# Reshaping a minibinder for an RNA 2',3'-cyclic phosphodiesterase

The target is an RNA 2',3'-cyclic phosphodiesterase from unclassified Methanosarcinaceae, or possibly one domain of it.

Target sequence: MMRLFVAIDFPPAIRKQLAEIAGVVKKNSTQGSFTLEENIHLTLAFIGETERFDTARRVIEQIPVPLFDLTLEGLGVFKHHDGGILWVGVRKDAPLIDLQSRVYSVLADAGFNIDPRSYMPHLTLARRTIFQKDFDLEAFSKSLPPITIPVARISLMKSERIDGKLTYTEMASNRPA

The site spans strands and loops, mixing arginines (R3, R117, R127, R128, R161) with nonpolar side chains (F46, F78, I85). The binder is a helical protein of 67 residues.

Starting binder: MYKLTDQEFDDLSNDELEQLYYSAFKKGTEEAIRKEYENFYKKNPSLKKKGVSFKEFKKALFNYFGK

Folding the sequences together gives this model.
């Protein structure tokens, strides 16, 4: 039984850039569980716990992923009282939406129970985040230029805790690293 | 009685956690939260074996998003 999801992973330079943005917010937060630099990703579909790894692998290895540009822009928070989820916004360009729809369809056709609800692409930077009183997230967000990333590769990822650390391992991809 | 901790929610996918947030705090209905409870076990059958009730799930979810 593996806990699986499908994601766009990022080049190390981009993950470092995103972690540096998160680092500014972290220095201005009193609390938060910040995503490890190596774990930063954009989820396309969550599969969940399954014994059908070989099926998921074959489907993902064969999916066509035309090259497109992914644009990250802005920061936001989903908040209840003081604590929230900090995220980077993702522009909903047609190539991304089409890719996500294709991933959904091939997994559903293979018999996976994928959540059919609308896709809302976000890069989560932190969970349970509480900002310092004087930190202006909106002003910081406006100071950040958009980040454009060429994408041609998606990954089947395994999620597990190894020695207390949440670890994502690439199990398969539509193309070699 | 098994009690969920912040770690079980920290281990959820970004999409799962965001949907839990919307169901609990934007929709806010018992029906919406119960649907998320059912989806939680569909995707995490290993936690179903621990016998977490809907009442405990809802309590833990609200505690996770903090007050």

All structures and binding outcomes here are computed, not measured in a laboratory. Each candidate is made from, and compared with, the baseline, meaning the best design so far. Changed residues always belong to the binder.

## N44->F

Problem: Binder loop residue N44 hydrogen-bonds to target R3. Does the N44->F candidate bind less well than the baseline?

Solution: Yes, far less well, the prediction says. No reliable binding arrangement emerges. Phenylalanine cannot keep that hydrogen bond, and these surroundings may offer nothing in return. The change is dropped.

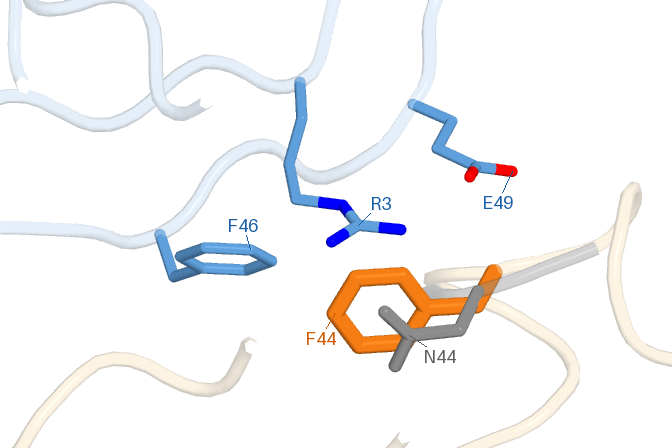
N44->F near target R3, F46 and E49, with the old side chain gray, the new one orange and target residues blue. These views use one predicted model apiece and draw its polar contacts as dashes; the discussion ignores those that don't recur across predictions.

## L12->H/L17->Q/K67->W

Problem: The backbone of binder L12 hydrogen-bonds to target R127, L17 rests against target I85 and R127, and terminal K67 grazes target H80 and H81. Would this candidate bind more weakly or more strongly?

Solution: More weakly, by prediction, with no dependable placement. Making two leucines polar may cost nonpolar contact, but the three changes cannot be separated. None is kept.

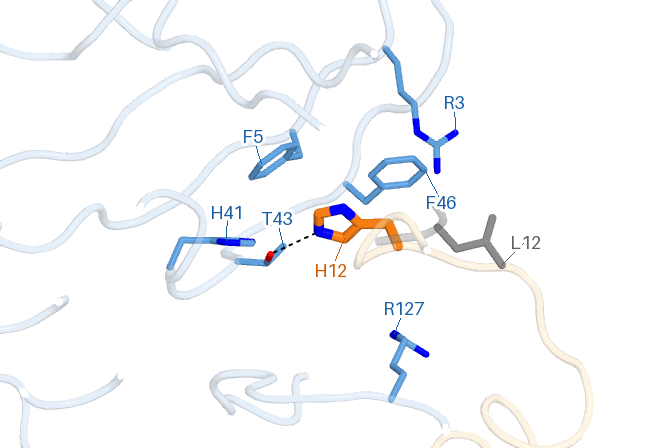
L12->H with target R3, F46 and R127 among its neighbors.

## G66->E

Problem: Binder G66, in the terminal loop, only brushes the target stretch from H80 to G83. Briefly: G66->E and binding?

Solution: A predicted impairment, so G66 stays. The glutamate lies against target H80 and H81, but binder D15, E16 and F65 lose their contacts with target T43, R3 and I85, respectively. Accommodating a side chain here may pull the rest out of place.

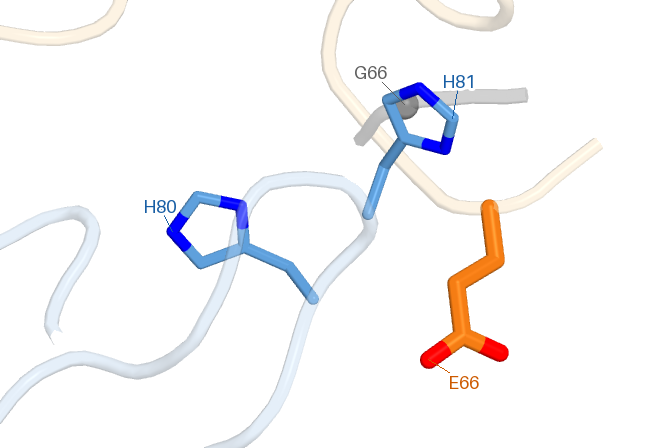
G66->E beside target H80 and H81, with the old binder overlaid on the new pose.

## F9->Q/L17->R/E18->M

Problem: Binder F9 makes a backbone hydrogen bond to target R127. In helix 2, L17 touches target I85 and R127, and E18 touches target F78. Does this candidate bind less well?

Solution: Yes, it is predicted to be far weaker and has no trustworthy pose. An arginine near target R127 could be repelled, though the other changes may matter as much. All are discarded.

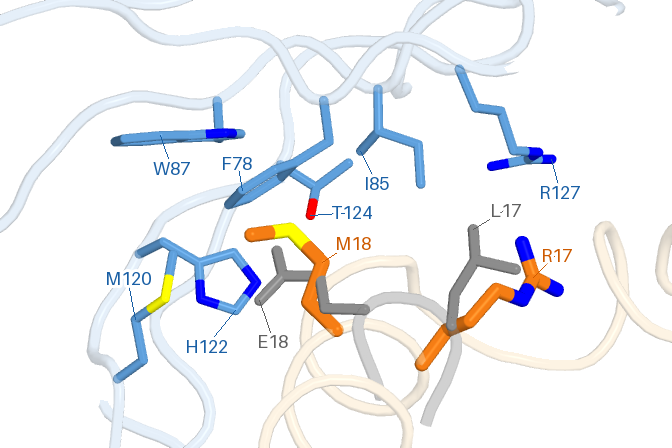
E18->M and L17->R near target F78, I85 and R127.

## E16->I/Q19->F/K43->R

Problem: Binder E16 forms a salt bridge with target R3 and touches F46, while Q19 hydrogen-bonds to target R117. Binder K43, in helix 3, meets target F46 and G48 and bonds to the backbones of E49 and N113. Would this candidate be weaker or stronger?

Solution: Much weaker in the model, which cannot place it reliably. Removing the polar partners of two target arginines at once is a plausible cause. The baseline stands.

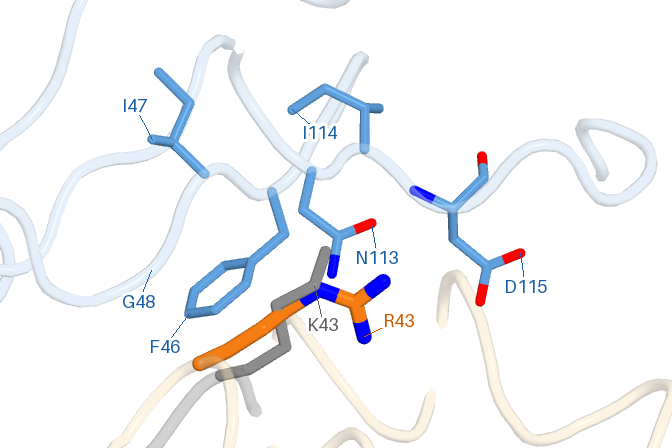
K43->R beside target F46, G48 and N113.

## D10->I/N14->Q/K43->R

Problem: Binder D10 pairs with target R128 and bonds through its backbone to R127. Binder N14 hydrogen-bonds to target T124 and R127, and K43 sits against target F46 and G48. What do these changes do to binding?

Solution: They sharply impair predicted binding, leave the pose uncertain and are dropped. Isoleucine cannot form the salt bridge, and the longer glutamine may miss its partners. K43->R has now appeared in two much weaker candidates, but never alone, so its role is unresolved.

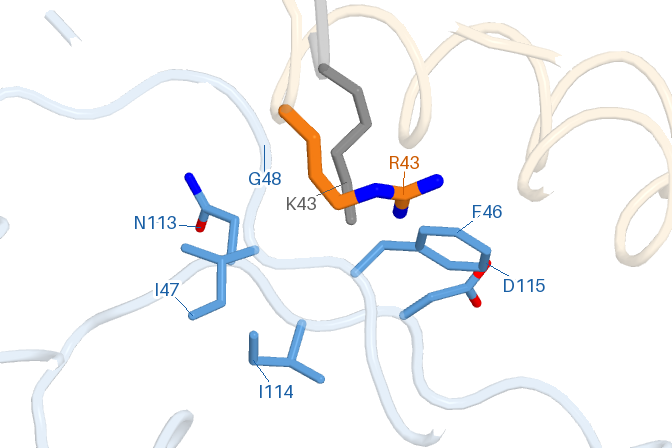
K43->R with target F46, I47, N113 and D115 nearby.

## E16->L/K43->Y/N44->F

Problem: Binder E16 and N44 both make polar contacts with target R3, while E16 and K43 both touch target F46. Does this candidate bind less well?

Solution: No, it is predicted to bind better and becomes the baseline. Binder L16, Y43 and F44 all contact target F46, and F44 also lies against target R3 and E49. Y43 keeps the backbone bond to target E49 and hydrogen-bonds to the backbone of D115. A nonpolar cluster around target F46 probably outweighs the lost polar bonds. Since N44->F fares badly alone, its effect seems to depend on its companions.

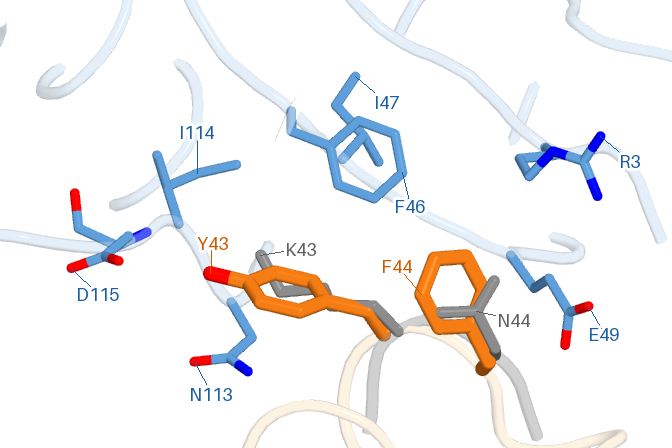
K43->Y and N44->F around target R3, F46, E49 and D115.

## Y43->K

Problem: Binder Y43 touches target F46 and bonds to the backbones of E49 and D115. Would restoring lysine, with L16 and F44 retained, weaken or strengthen binding?

Solution: Weaken it, most likely, according to the model. Lysine keeps the contacts with target F46 and E49 but bonds to the N113 backbone instead of D115. Binder N14 and D15 also lose hydrogen bonds to target Y168 and H41, although some starting contacts return. This reversal isolates a benefit of tyrosine, perhaps from its rigid ring and longer-reaching hydroxyl. Y43 stays.

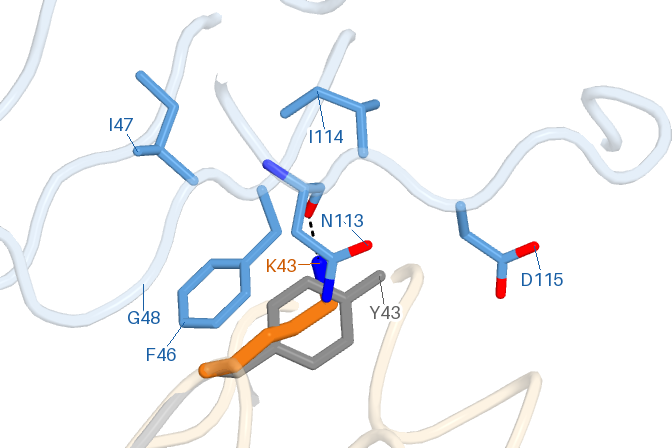
Y43->K near target F46, N113 and D115.

## L20->F

Problem: Binder L20, in helix 2, has no consistent contact with the target. Briefly: L20->F and binding?

Solution: A large predicted improvement, making this the baseline. F20 reaches target D115 and R117, and the binder shifts position. Binder D11 now meets target L166, and N14 hydrogen-bonds to target T43 instead of R127 and Y168. The ring probably offers arginine a flat surface that leucine cannot, although the rearrangement may supply part of the gain.

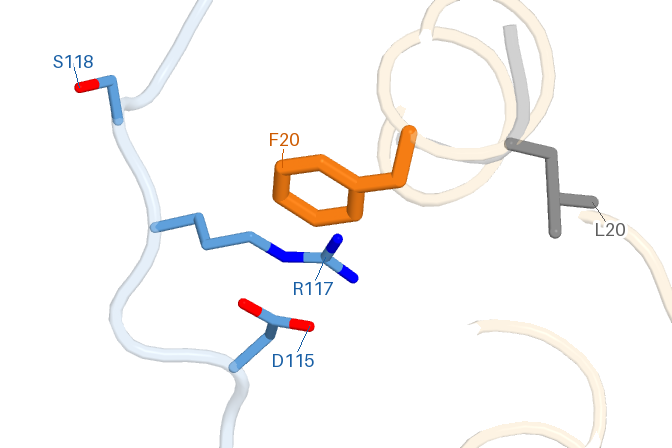
L20->F beside target D115, R117 and S118.

## E36->Q

Problem: Binder E36, in helix 3, forms a salt bridge with target R117. Does the E36->Q candidate bind less well?

Solution: No, about equally well by prediction. Glutamine hydrogen-bonds to target R117, and binder K35 no longer sits close to that like charge. A neutral polar partner apparently suffices. With no clear gain, E36 remains.

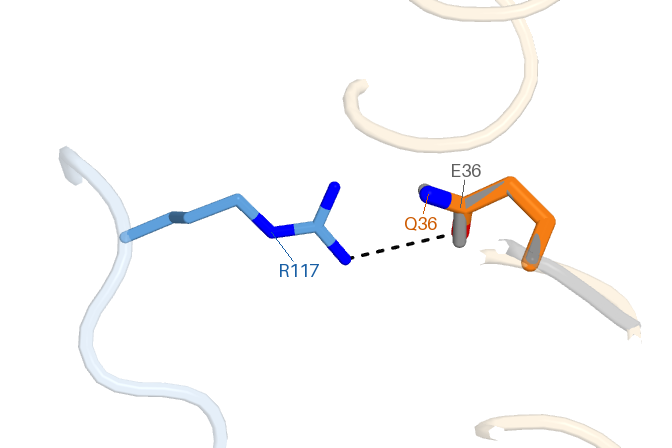
E36->Q facing target R117.

## F44->L/S46->A/F65->A

Problem: Binder F44 contacts target R3, F46 and E49. Binder S46, in helix 4, hydrogen-bonds to target E49, and F65, in helix 5, leans on target I85. Would this candidate be weaker or stronger?

Solution: Far weaker, the model suggests, and without a credible pose. Removing two rings and a hydroxyl may loosen both ends of the interface, though no single loss can be blamed. The baseline is unchanged.

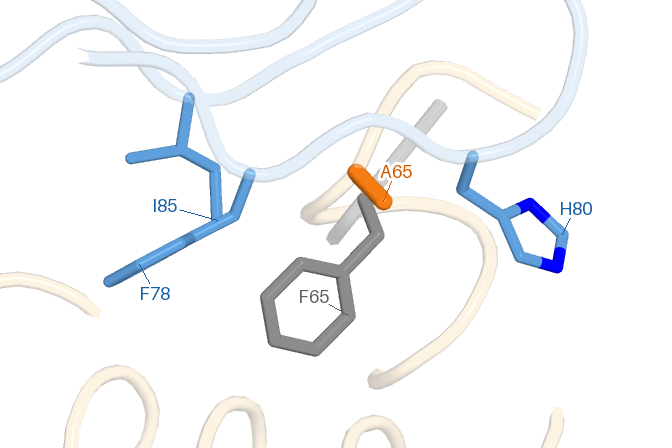
F65->A near target F78, H80 and I85.

## F65->Y

Problem: Binder F65 rests against target I85. What does adding a hydroxyl, through F65->Y, do to binding?

Solution: It lowers predicted binding, so F65 stays. Tyrosine still touches target I85. Binder Q19 and Y22 gain contacts with target F78 and K79, while N14 loses packing against target T43. These shifts give no clear explanation, though the hydroxyl may suit its nonpolar surroundings poorly.

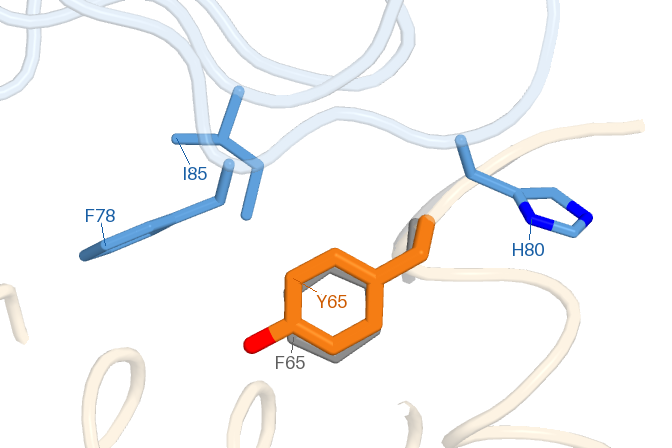
F65->Y among target F78, H80 and I85.

## D15->N

Problem: Binder D15, in helix 2, hydrogen-bonds to target H122 and T124 and forms a salt bridge with R127. Does the D15->N candidate bind less well?

Solution: No, predicted binding is about the same. Asparagine gives up target T124 and R127 but hydrogen-bonds to T43 and H122, while the backbone of binder S13 picks up target R127. The new bonds seem to offset the old. D15 is retained.

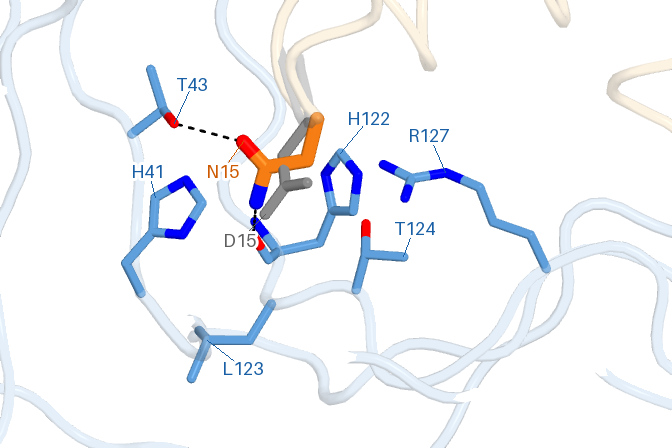
D15->N near target T43, H122, T124 and R127.

## N14->D

Problem: Binder loop residue N14 hydrogen-bonds to target T43 and sits against T43 and F46. Would N14->D weaken or strengthen binding?

Solution: Probably neither; the predictions are roughly equal. Aspartate keeps these contacts, and the binder S13 backbone gains a bond to target R127. Shape and hydrogen bonding seem to matter more here than charge. N14 stays.

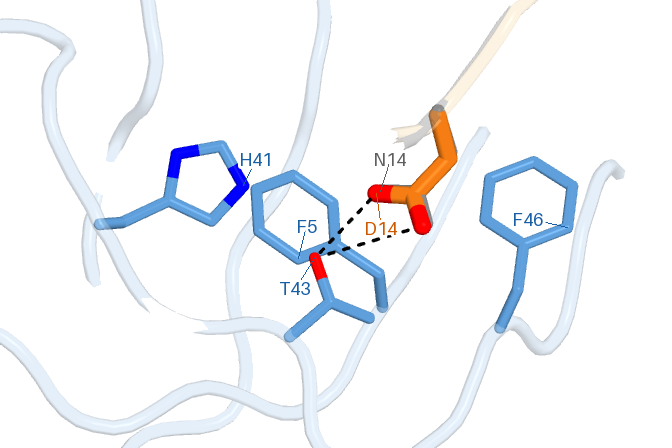
N14->D beside target T43 and F46.

## E36->Q/F44->V/Y64->K

Problem: Binder E36 pairs with target R117, and F44 touches target R3, F46 and E49. Binder Y64, in helix 5, lies against target I85 and hydrogen-bonds to R127. Briefly: these changes and binding?

Solution: No clear predicted effect, so they are not adopted. Q36 hardly reaches target R117, V44 touches only target E49, and K64 puts positive charge near target R127 and R128. Binder D10 and E18 gain contact with target R127, and Q19 with F78, but E18 loses bonds to target H122 and T124. The contacts do not explain why these losses are tolerated.

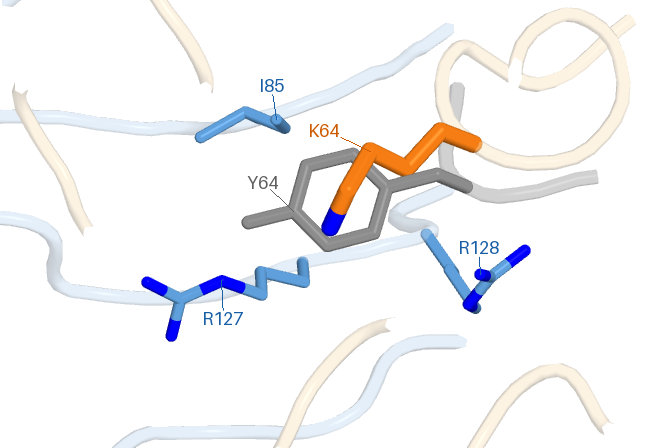
Y64->K near target I85, R127 and R128.

## What this target wants

The best design carries E16->L/L20->F/K43->Y/N44->F. It is predicted to bind far better than the start, with a confidently modelled interface.

Best binder: MYKLTDQEFDDLSNDLLEQFYYSAFKKGTEEAIRKEYENFYKYFPSLKKKGVSFKEFKKALFNYFGK

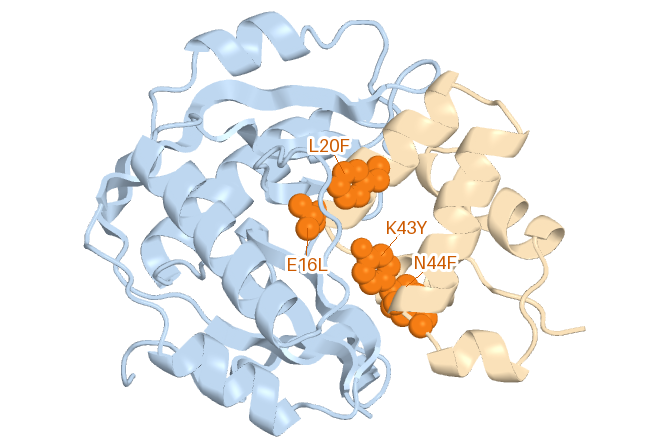
The whole final complex, with the target pale blue, the binder pale orange and side chains that differ from the start as orange spheres.

The predictions favor aromatic side chains at binder 20, against target D115 and R117, and at binder 43, beside target F46. Phenylalanine is preferred to tyrosine at binder 65, against target I85. These preferences rest on single changes. L16 and F44 enter only as part of a group, and valine at 44 is tolerated in one combination.

Polar contacts complete the modelled interface. Binder D10, D11 and E18 pair with target R128, R161 and R127, respectively, and binder S46 bonds to target E49, though none is tested alone. Binder 14, 15 and 36 each accept an acid or its matching amide, so hydrogen bonding appears sufficient there.

The predictions discourage glutamate at binder 66, a return to lysine at 43, and F44 without its companion changes. They also disfavor the combinations that make L17 polar or trim binder 44, 46 and 65 together.